The starting design was a 121-residue nanobody against the acyl-coenzyme A thioesterase THEM4 from Acidobacteriaceae. It sat on a surface made mostly of loops, with a short stretch of strand among them.

Target sequence: MTKNTEPPAHPWKPLSHGAPNRCFGCSQTNEVGLRLEFAACEDGTVTAEAMIGDQYEGPPGFVHGGIIATLLDEAMSKANRAHGEIAVTRQLHVEYLHPVPSDEVVRIEGRVERAEGRKLWTMGRILNQSGKELTTAKGFFIALRKATADSLRRE

Starting nanobody: QVQLVETGGGLVQPGGSLRLSCTASGFTFSKHIMNWVRQAPGKGLEWLSGISHRLGRAYYADSVKGRFTISRDNAKNTLYLQMNSLQPDDTAVYFCARQHGSSFGTSYAYWGQGTQVTVSS

Predicted structure:
């Protein structure tokens, strides 16, 4: 069951006039990117509902393992940002439990588990619509600077 | 140039039904995830439903699940929304939207002009 009932963004709005980027995961202007959008929950978990197209497949019908890692890294980076930090990935450990189907909606989650100084330990996972964990990840990140208000401020 | 044209709106009594159509041109319709969204007076956009391009899997917001049915006819480049059990709070402009990225919804000019649905009590 999909629990994301938030309305989509307003019908036509340019990206923030702050610091545009070409991020493969979340830039809305990167034509070859995933263009993911995450929402933050009160508990600091970030989520996205996504349908990954067949141009991102590894085996036919299933998302490439490297793309899966990108989804998880992006979710964890957004969780770090919701926690107040812009950080870079130092380590990423991914457990591929079941194939992630293309052309089907999946839920992508990230959450900071622990932060000490500039170090963050963040978790990510991808679930199917029945709530089954398809992939899980743990990440270790180093904060570079504090986050400011950003496009992740959707409720 | 991408064009999406919605038709089929109108005035209907509570409990009534309408079928919306969206005719697409300027892109390969069969390769794109398509969505219906609406905007009630004074409110933001609300995503209602999406349908995958390859397998035709349909997805619905909780607010319309069981009442609305999305479908597509790739041979006619047309997206449909069958709306049943309409209530006054379904009154809105309804838009057909081409999915831009991997998330539902769009932030670019991939929307039609919309069709008005009015449910009067």
């Amino acid at each position: 069951m999909t629990k994301n009932t938030e309305p989509p963004a307003h019908p036509w709005k340019p990206l923030s006039h702050g610091a545009p980027n070409r991020c493969f995961g979340c830039s809305q202007t990167n034509e070859v990117g995933l263009r993911l959008e995450f929402a933050a929950c009160e508990d600091g978990t970030v989520t996205a509902e996504a349908m990954i197209g067949d141009q991102y497949e590894g085996p036919p019908g299933f998302v490439h393992g490297g793309i899966i890692a990108t989804l998880l890294d992006e979710a964890m980076s957004k969780a770090n940002r919701a926690h107040g930090e812009i950080a870079v990935t130092r380590q990423l450990h991914v457990e591929y439990l079941h194939p992630v189907p293309s052309d089907e909606v999946v839920r992508i989650e990230g959450r900071v588990e622990r932060a000490e100084g500039r170090k963050l330990w963040t978790m990510g996972r991808i679930l199917n619509q029945s709530g089954k964990e398809l992939t899980t990840a743990k990440g270790f990140f180093i904060a570079l600077r504090k986050a400011t208000a950003d496009s992740l401020r959707r409720e | 140039q991408v064009q999406l044209v919605e038709t089929g709106g109108g005035l209907v009594q509570p409990g009534g039904s309408l079928r919306l159509s969206c005719t697409a041109s300027g892109f390969t319709f069969s390769k794109h995830i398509m969505n219906w969204v609406r905007q009630a007076p004074g409110k933001g956009l609300e995503w209602l439903s999406g349908i995958s391009h390859r397998l035709g899997r349909a997805y619905y917001a909780d607010s319309v699940k069981g009442r609305f049915t999305i479908s597509r006819d790739n041979a006619k480049n047309t997206l449909y929304l069958q709306m049943n059990s309409l209530q006054p709070d379904d009154t809105a402009v309804y838009f057909c939207a081409r999915q831009h990225g991997s998330s539902f919804g769009t932030s670019y000019a991939y929307w039609g002009q919309g069709t008005q649905v009015t449910v009067s009590s």

Residues are numbered sequentially along each chain, not by an antibody scheme. The nanobody's CDR3 lay along target L34, R35 and E37, while CDR2 met the acidic target residues D103 and E104. Side chains from all three CDRs gathered around target M51, and the framework rested against prolines near the target's N-terminus.

A script chose the changes, applying each to the best design so far. Nothing was tested in the lab, so all structures and effects on binding here are a model's predictions.

## Candidate 1: R54K

In CDR2, R54 hydrogen-bonded to target S102 and lay against target D103, which it also bonded through its backbone. Predicted binding with R54K worsened. The lysine variant could not be placed reliably. Since lysine keeps the positive charge, arginine's reach and broad hydrogen-bonding tip probably mattered too.

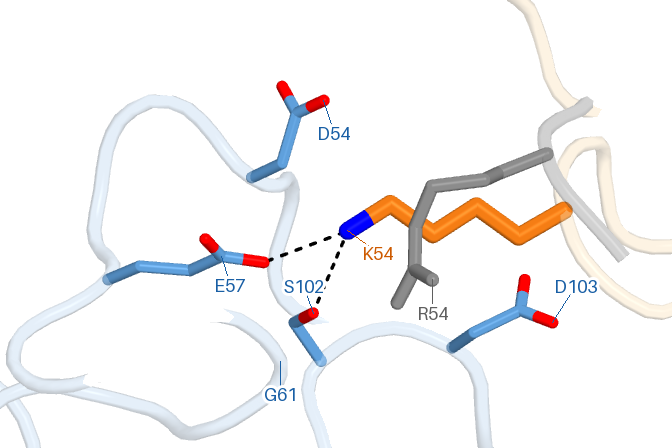
R54K with the old side chain in gray, the new one in orange, and target residues including E57, S102 and D103 in blue. The close-ups each come from a single predicted structure, whose polar contacts are dashed; the text counts only contacts that most of the models share.

## Candidate 2: S103Y

S103 in CDR3 rested against target E37 and hydrogen-bonded to its backbone. Computed binding strength for the S103Y variant was far lower than for the starting design. No dependable pose emerged, but a tyrosine ring may simply be too large for a spot so near the target's main chain.

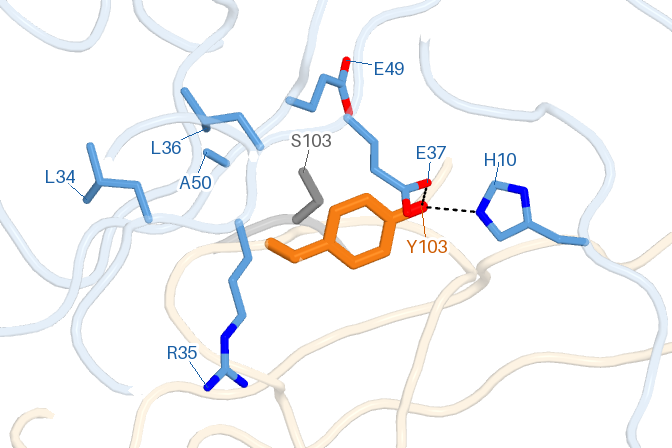
S103Y shown with target R35, L36, E37 and E49.

## Candidate 3: G101L

G101, also in CDR3, only grazed target L34 and R35. Here G101L sharply lowered predicted binding. The model did not settle on an arrangement for the complex. The loop may have had no room for a side chain here, or may have needed a bend that glycine makes easily.

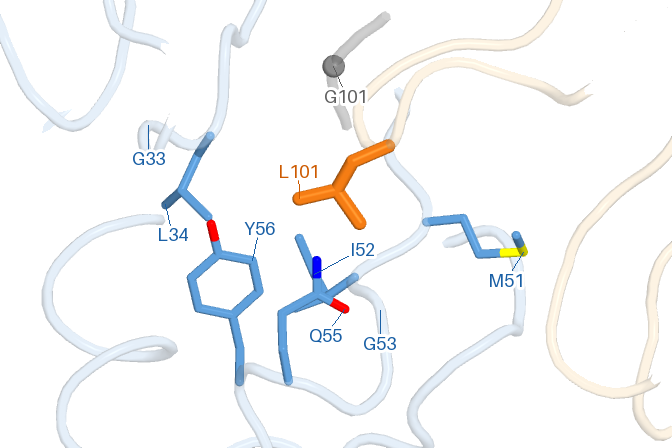
G101L among target L34, M51, I52 and Y56.

## Candidate 4: S102V

The nanobody's S102, in CDR3, made backbone-to-backbone hydrogen bonds with target L34 and M51, and its hydroxyl also bonded to the L34 backbone. S102V appeared to leave modelled affinity for the target higher, and it was carried forward.

Valine kept the backbone bonds and traded the hydroxyl's bond for packing against target L34, L36, I52 and Y56. That largely hydrophobic pocket probably suited a nonpolar side chain better. The pose also shifted, and the nanobody's H53 came to rest on target D54.

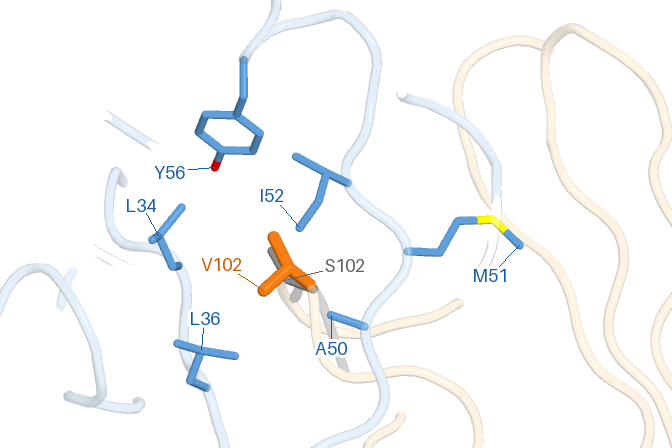
S102V surrounded by target L34, L36, I52 and Y56.

## Candidate 5: Q99V

Near the start of CDR3, Q99 hydrogen-bonded to the backbone of target M51. Binding with Q99V was predicted to worsen greatly relative to the S102V design. There was no trustworthy pose to inspect, though valine's short, nonpolar side chain cannot make glutamine's bond, which is a likely part of the cost.

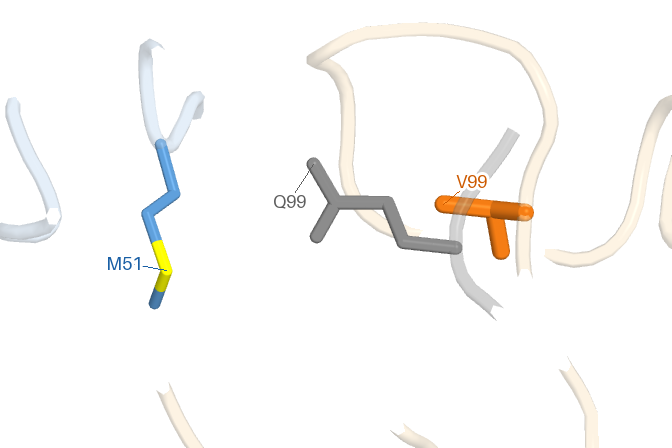
Q99V beside target M51.

## Candidate 6: T106S

T106 in CDR3 made only glancing contact with target E37. Predicted binding strength for the T106S variant seemed level with the best design so far, and the change was not kept. Serine brushed the same residue just as lightly, suggesting that threonine's methyl group contributed little.

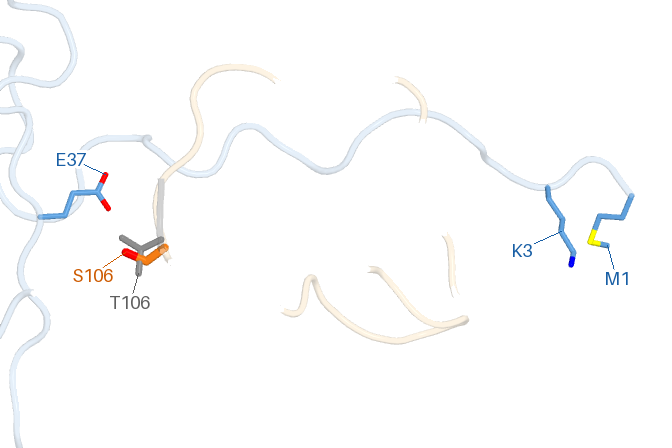
T106S with target M1, K3 and E37.

## Candidate 7: G101S

This change put a small polar side chain on G101, which still skimmed target L34 and R35. Here G101S lowered computed binding by a wide margin. As with leucine, the pose was uncertain. That even serine was so costly points to a need for glycine itself, whether for its size or its backbone freedom.

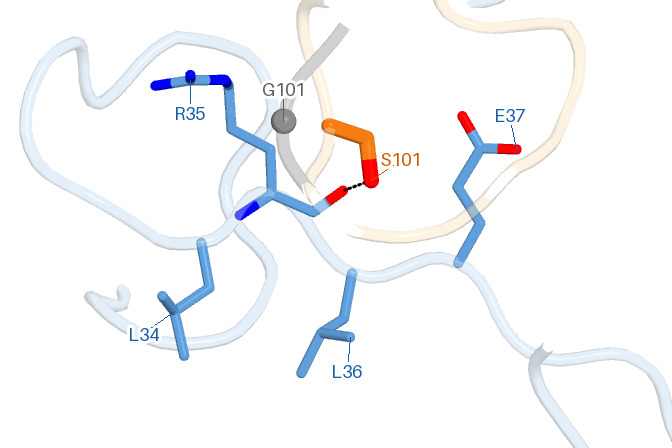
G101S alongside target L34, R35, L36 and E37.

## Candidate 8: Q99M

Methionine, close to glutamine in length, replaced the Q99 side chain that bonded to the backbone of target M51. It would seem from the prediction that Q99M left affinity lower.

M99 found no lasting contact, and the pose moved. The nanobody's K31 lost a salt bridge to target D54, and its H53 lost contact with target D54 and D103, although its R54 and S103 gained some packing. Together with the valine result, this suggests that glutamine's hydrogen bond helped seat the nanobody.

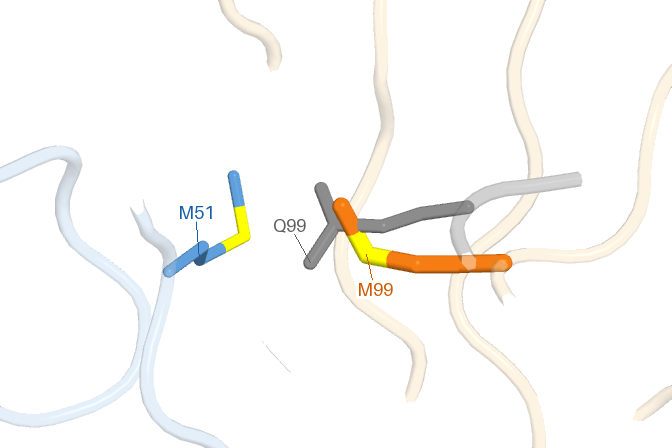
Q99M shown with target M51.

## Candidate 9: S103N

In the S102V design, the nanobody's S103 still hydrogen-bonded to the backbone of target E37. Predicted binding with S103N improved, making S102V/S103N the best design so far.

Asparagine preserved that bond and added packing against E37. The pose adjusted, and the backbone of the nanobody's H100 gained a hydrogen bond to target R35. A compact amide may have filled the space better than serine without imposing tyrosine's bulk.

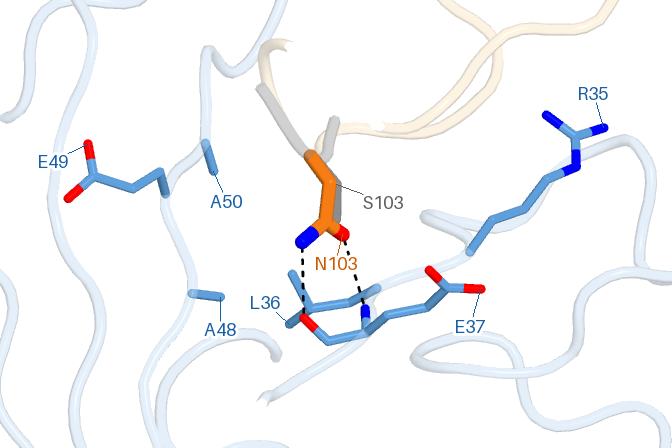
S103N near target R35, L36, E37 and A48.

## Candidate 10: I33F

I33 in CDR1 leaned on target M51. Modelled binding strength for the I33F variant came out lower than for the best design so far. Phenylalanine leaned on the same methionine, so the contacts do not explain the drop. A flat ring may have fitted less neatly than isoleucine did.

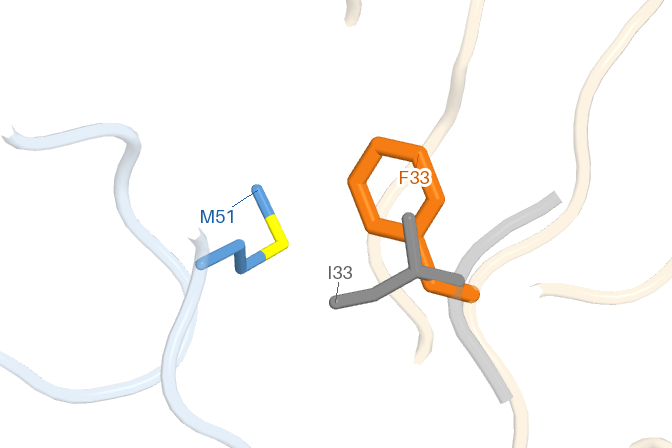
I33F next to target M51.

## Candidate 11: A109D

A109, toward the end of CDR3, had no consistent contact with the target. Here A109D kept expected binding about steady, and it was not adopted. Aspartate found no partner either, and although the nanobody's H100 lost its backbone bond to target R35, the new charge was probably too far from the target to matter much.

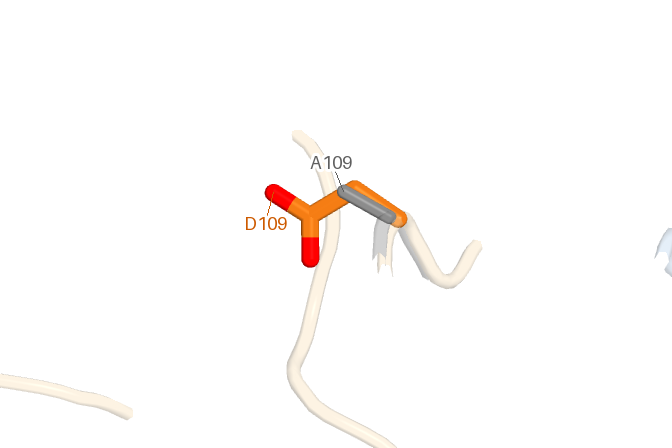
A109D, with no target residue near enough to draw.

## Candidate 12: Y108D

The neighbouring CDR3 residue, Y108, likewise had no regular partner on the target. Y108D appeared to leave predicted affinity lower. The pose shifted, and the new aspartate lay close to target E37. Repulsion between their negative charges is a plausible cause, and would explain why aspartate was tolerated one position along but not here.

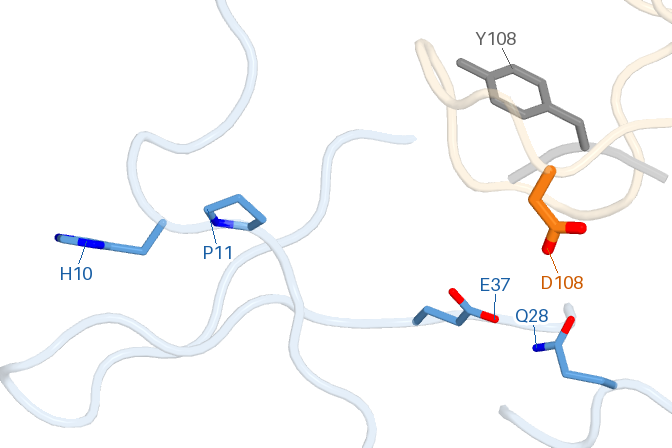
Y108D with target H10, P11, Q28 and E37.

## Candidate 13: F104W

F104 in CDR3 paired its backbone with that of target E49 and nestled against target A50, M51 and V105. Computed binding with F104W worsened greatly.

Tryptophan retained all of this and added packing on target E49, while the nanobody's R54 picked up contact with target D54. These contacts do not account for the loss. Perhaps the larger ring fitted only with strain, since touching more of a surface need not mean matching it better.

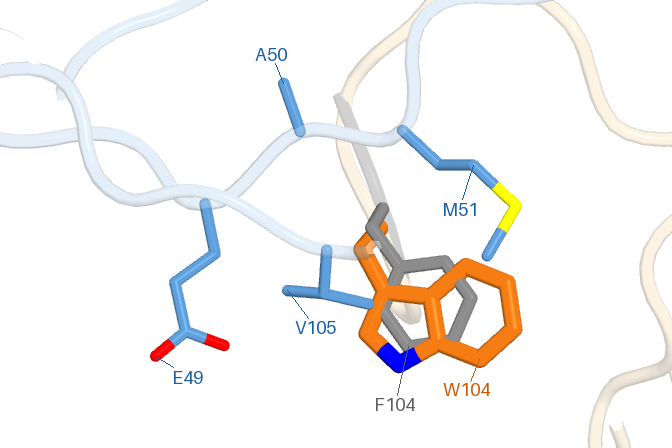
F104W against target E49, A50, M51 and V105.

## Candidate 14: I33L

This change swapped I33, resting on target M51, for its isomer. Predicted binding strength for the I33L variant was far below that of the best design so far.

Leucine still touched that methionine, but the nanobody's H53 came off target D54, and its Y59 lost a hydrogen bond to the backbone of target V105. With phenylalanine also unfavorable, isoleucine's particular shape seemed to matter, possibly as a support for nearby CDR2.

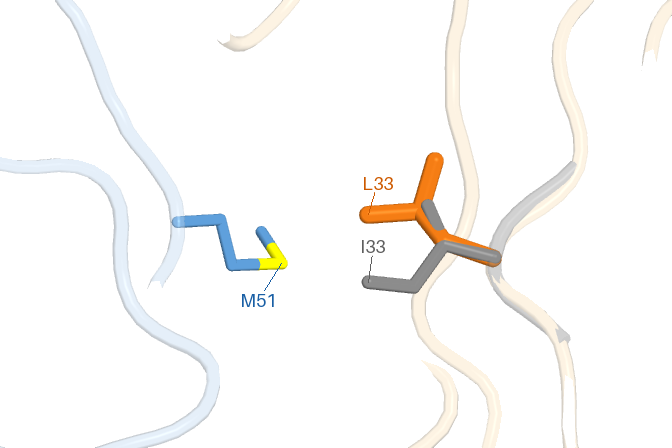
I33L beside target M51, with the old binder laid onto the new pose.

## Candidate 15: S52G

S52 in CDR2 touched target M51 and D103 and hydrogen-bonded to the latter. Here S52G raised predicted binding, and it joined S102V/S103N in the best design so far.

Glycine hardly reached either target residue, but the nanobody's R54 gained packing against D103. Removing the side chain may have let CDR2 settle more comfortably on the target loop, outweighing the lost hydrogen bond.

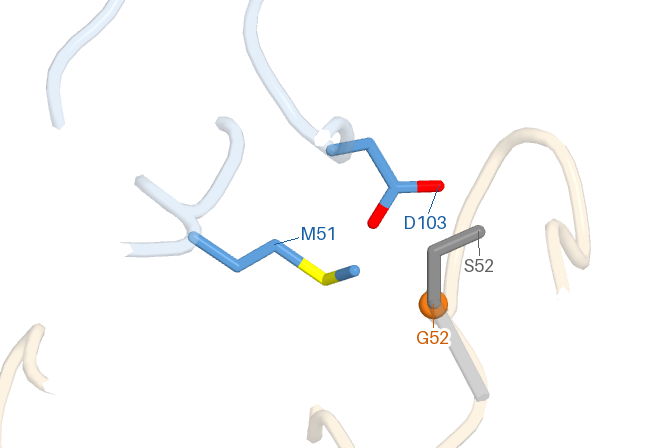
S52G with target M51 and D103.

## Candidate 16: N103I

The nanobody's N103 lay against target E37 and bonded to its backbone. By the model's estimate, N103I left affinity for the target much lower.

Isoleucine packed against target L36 and E37 but could not supply the hydrogen bond. In the shifted pose, the nanobody's Q99 lost its bond to target M51, and its H100 lost a backbone bond to target R35 while gaining a bond to target Q28. Across all the residues tried, position 103 seemed to favor a small polar group able to bond to the target's main chain.

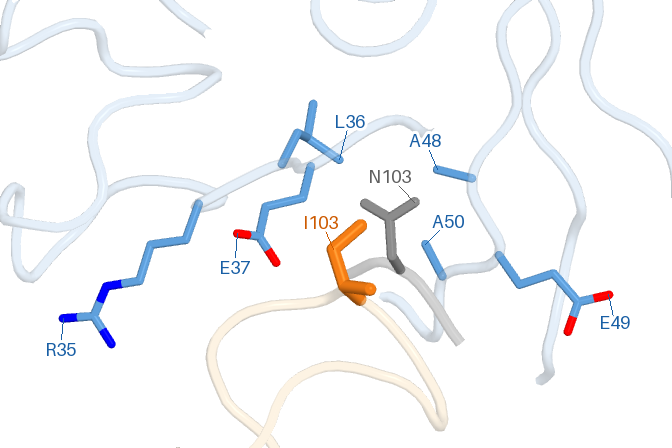
N103I among target R35, L36, E37 and A48.

## Candidate 17: V102S

This change restored serine at the nanobody's V102, which by now sat among target L34, L36, A50 and I52. Modelled binding with V102S worsened, so valine stayed. Serine kept the backbone pairing and regained its hydroxyl bond to target L34, but packed only against target L36. The reversal supported the idea that filling this pocket was worth more than the polar bond.

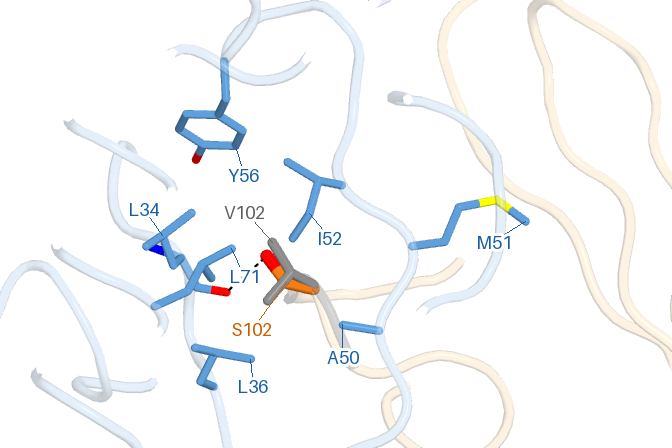
V102S surrounded by target L34, L36, A50 and I52.

## The final design

The best design overall was S52G/S102V/S103N, predicted to bind far better than the start, with a confidently modelled interface.

Final nanobody: QVQLVETGGGLVQPGGSLRLSCTASGFTFSKHIMNWVRQAPGKGLEWLSGIGHRLGRAYYADSVKGRFTISRDNAKNTLYLQMNSLQPDDTAVYFCARQHGVNFGTSYAYWGQGTQVTVSS

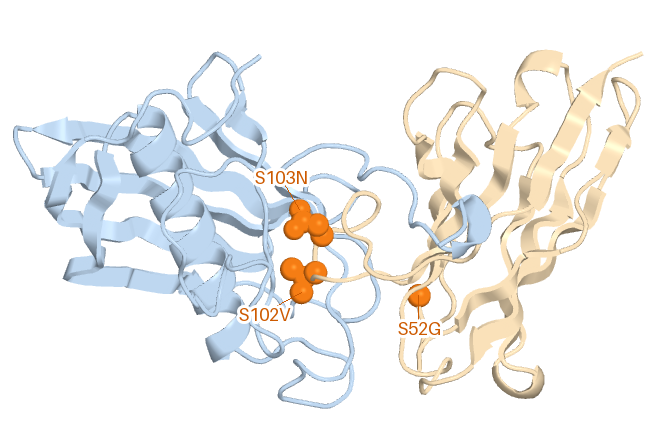
The whole final complex, with the target in pale blue, the nanobody in pale orange and the changes S52G/S102V/S103N as orange spheres.

## What this target wants

The predictions favored a CDR3 that hydrogen-bonds to the target's main chain. The backbones of nanobody positions 102 and 104 paired with target L34, M51 and E49, while the side chains at 99 and 103 reached the backbones of target M51 and E37. Among the residues tried, the preferred set was glutamine at 99, glycine at 101, a small hydrophobic valine at 102, a compact polar asparagine at 103 and phenylalanine at 104.

Outside CDR3, the predictions favored isoleucine at 33 against target M51, glycine at 52, and arginine at 54, which in the final model bonded to target S102 and D103 and formed a salt bridge with target E57. The nanobody's K31 and R57 met target D54 and E104 with complementary charges, its Y59 covered target M51 and V105, and its H100 held target R35, though these positions were never varied.

The changes tried at nanobody positions 106 and 109 made little predicted difference. The model disfavored adding a side chain at 101, nonpolar replacements at 99, bulky or nonpolar residues at 103, and a negative charge at 108 near target E37. Even the conservative-looking swaps R54K, I33L and F104W were predicted to cost binding, so at those positions the shape of a side chain appeared to matter as well as its chemical class.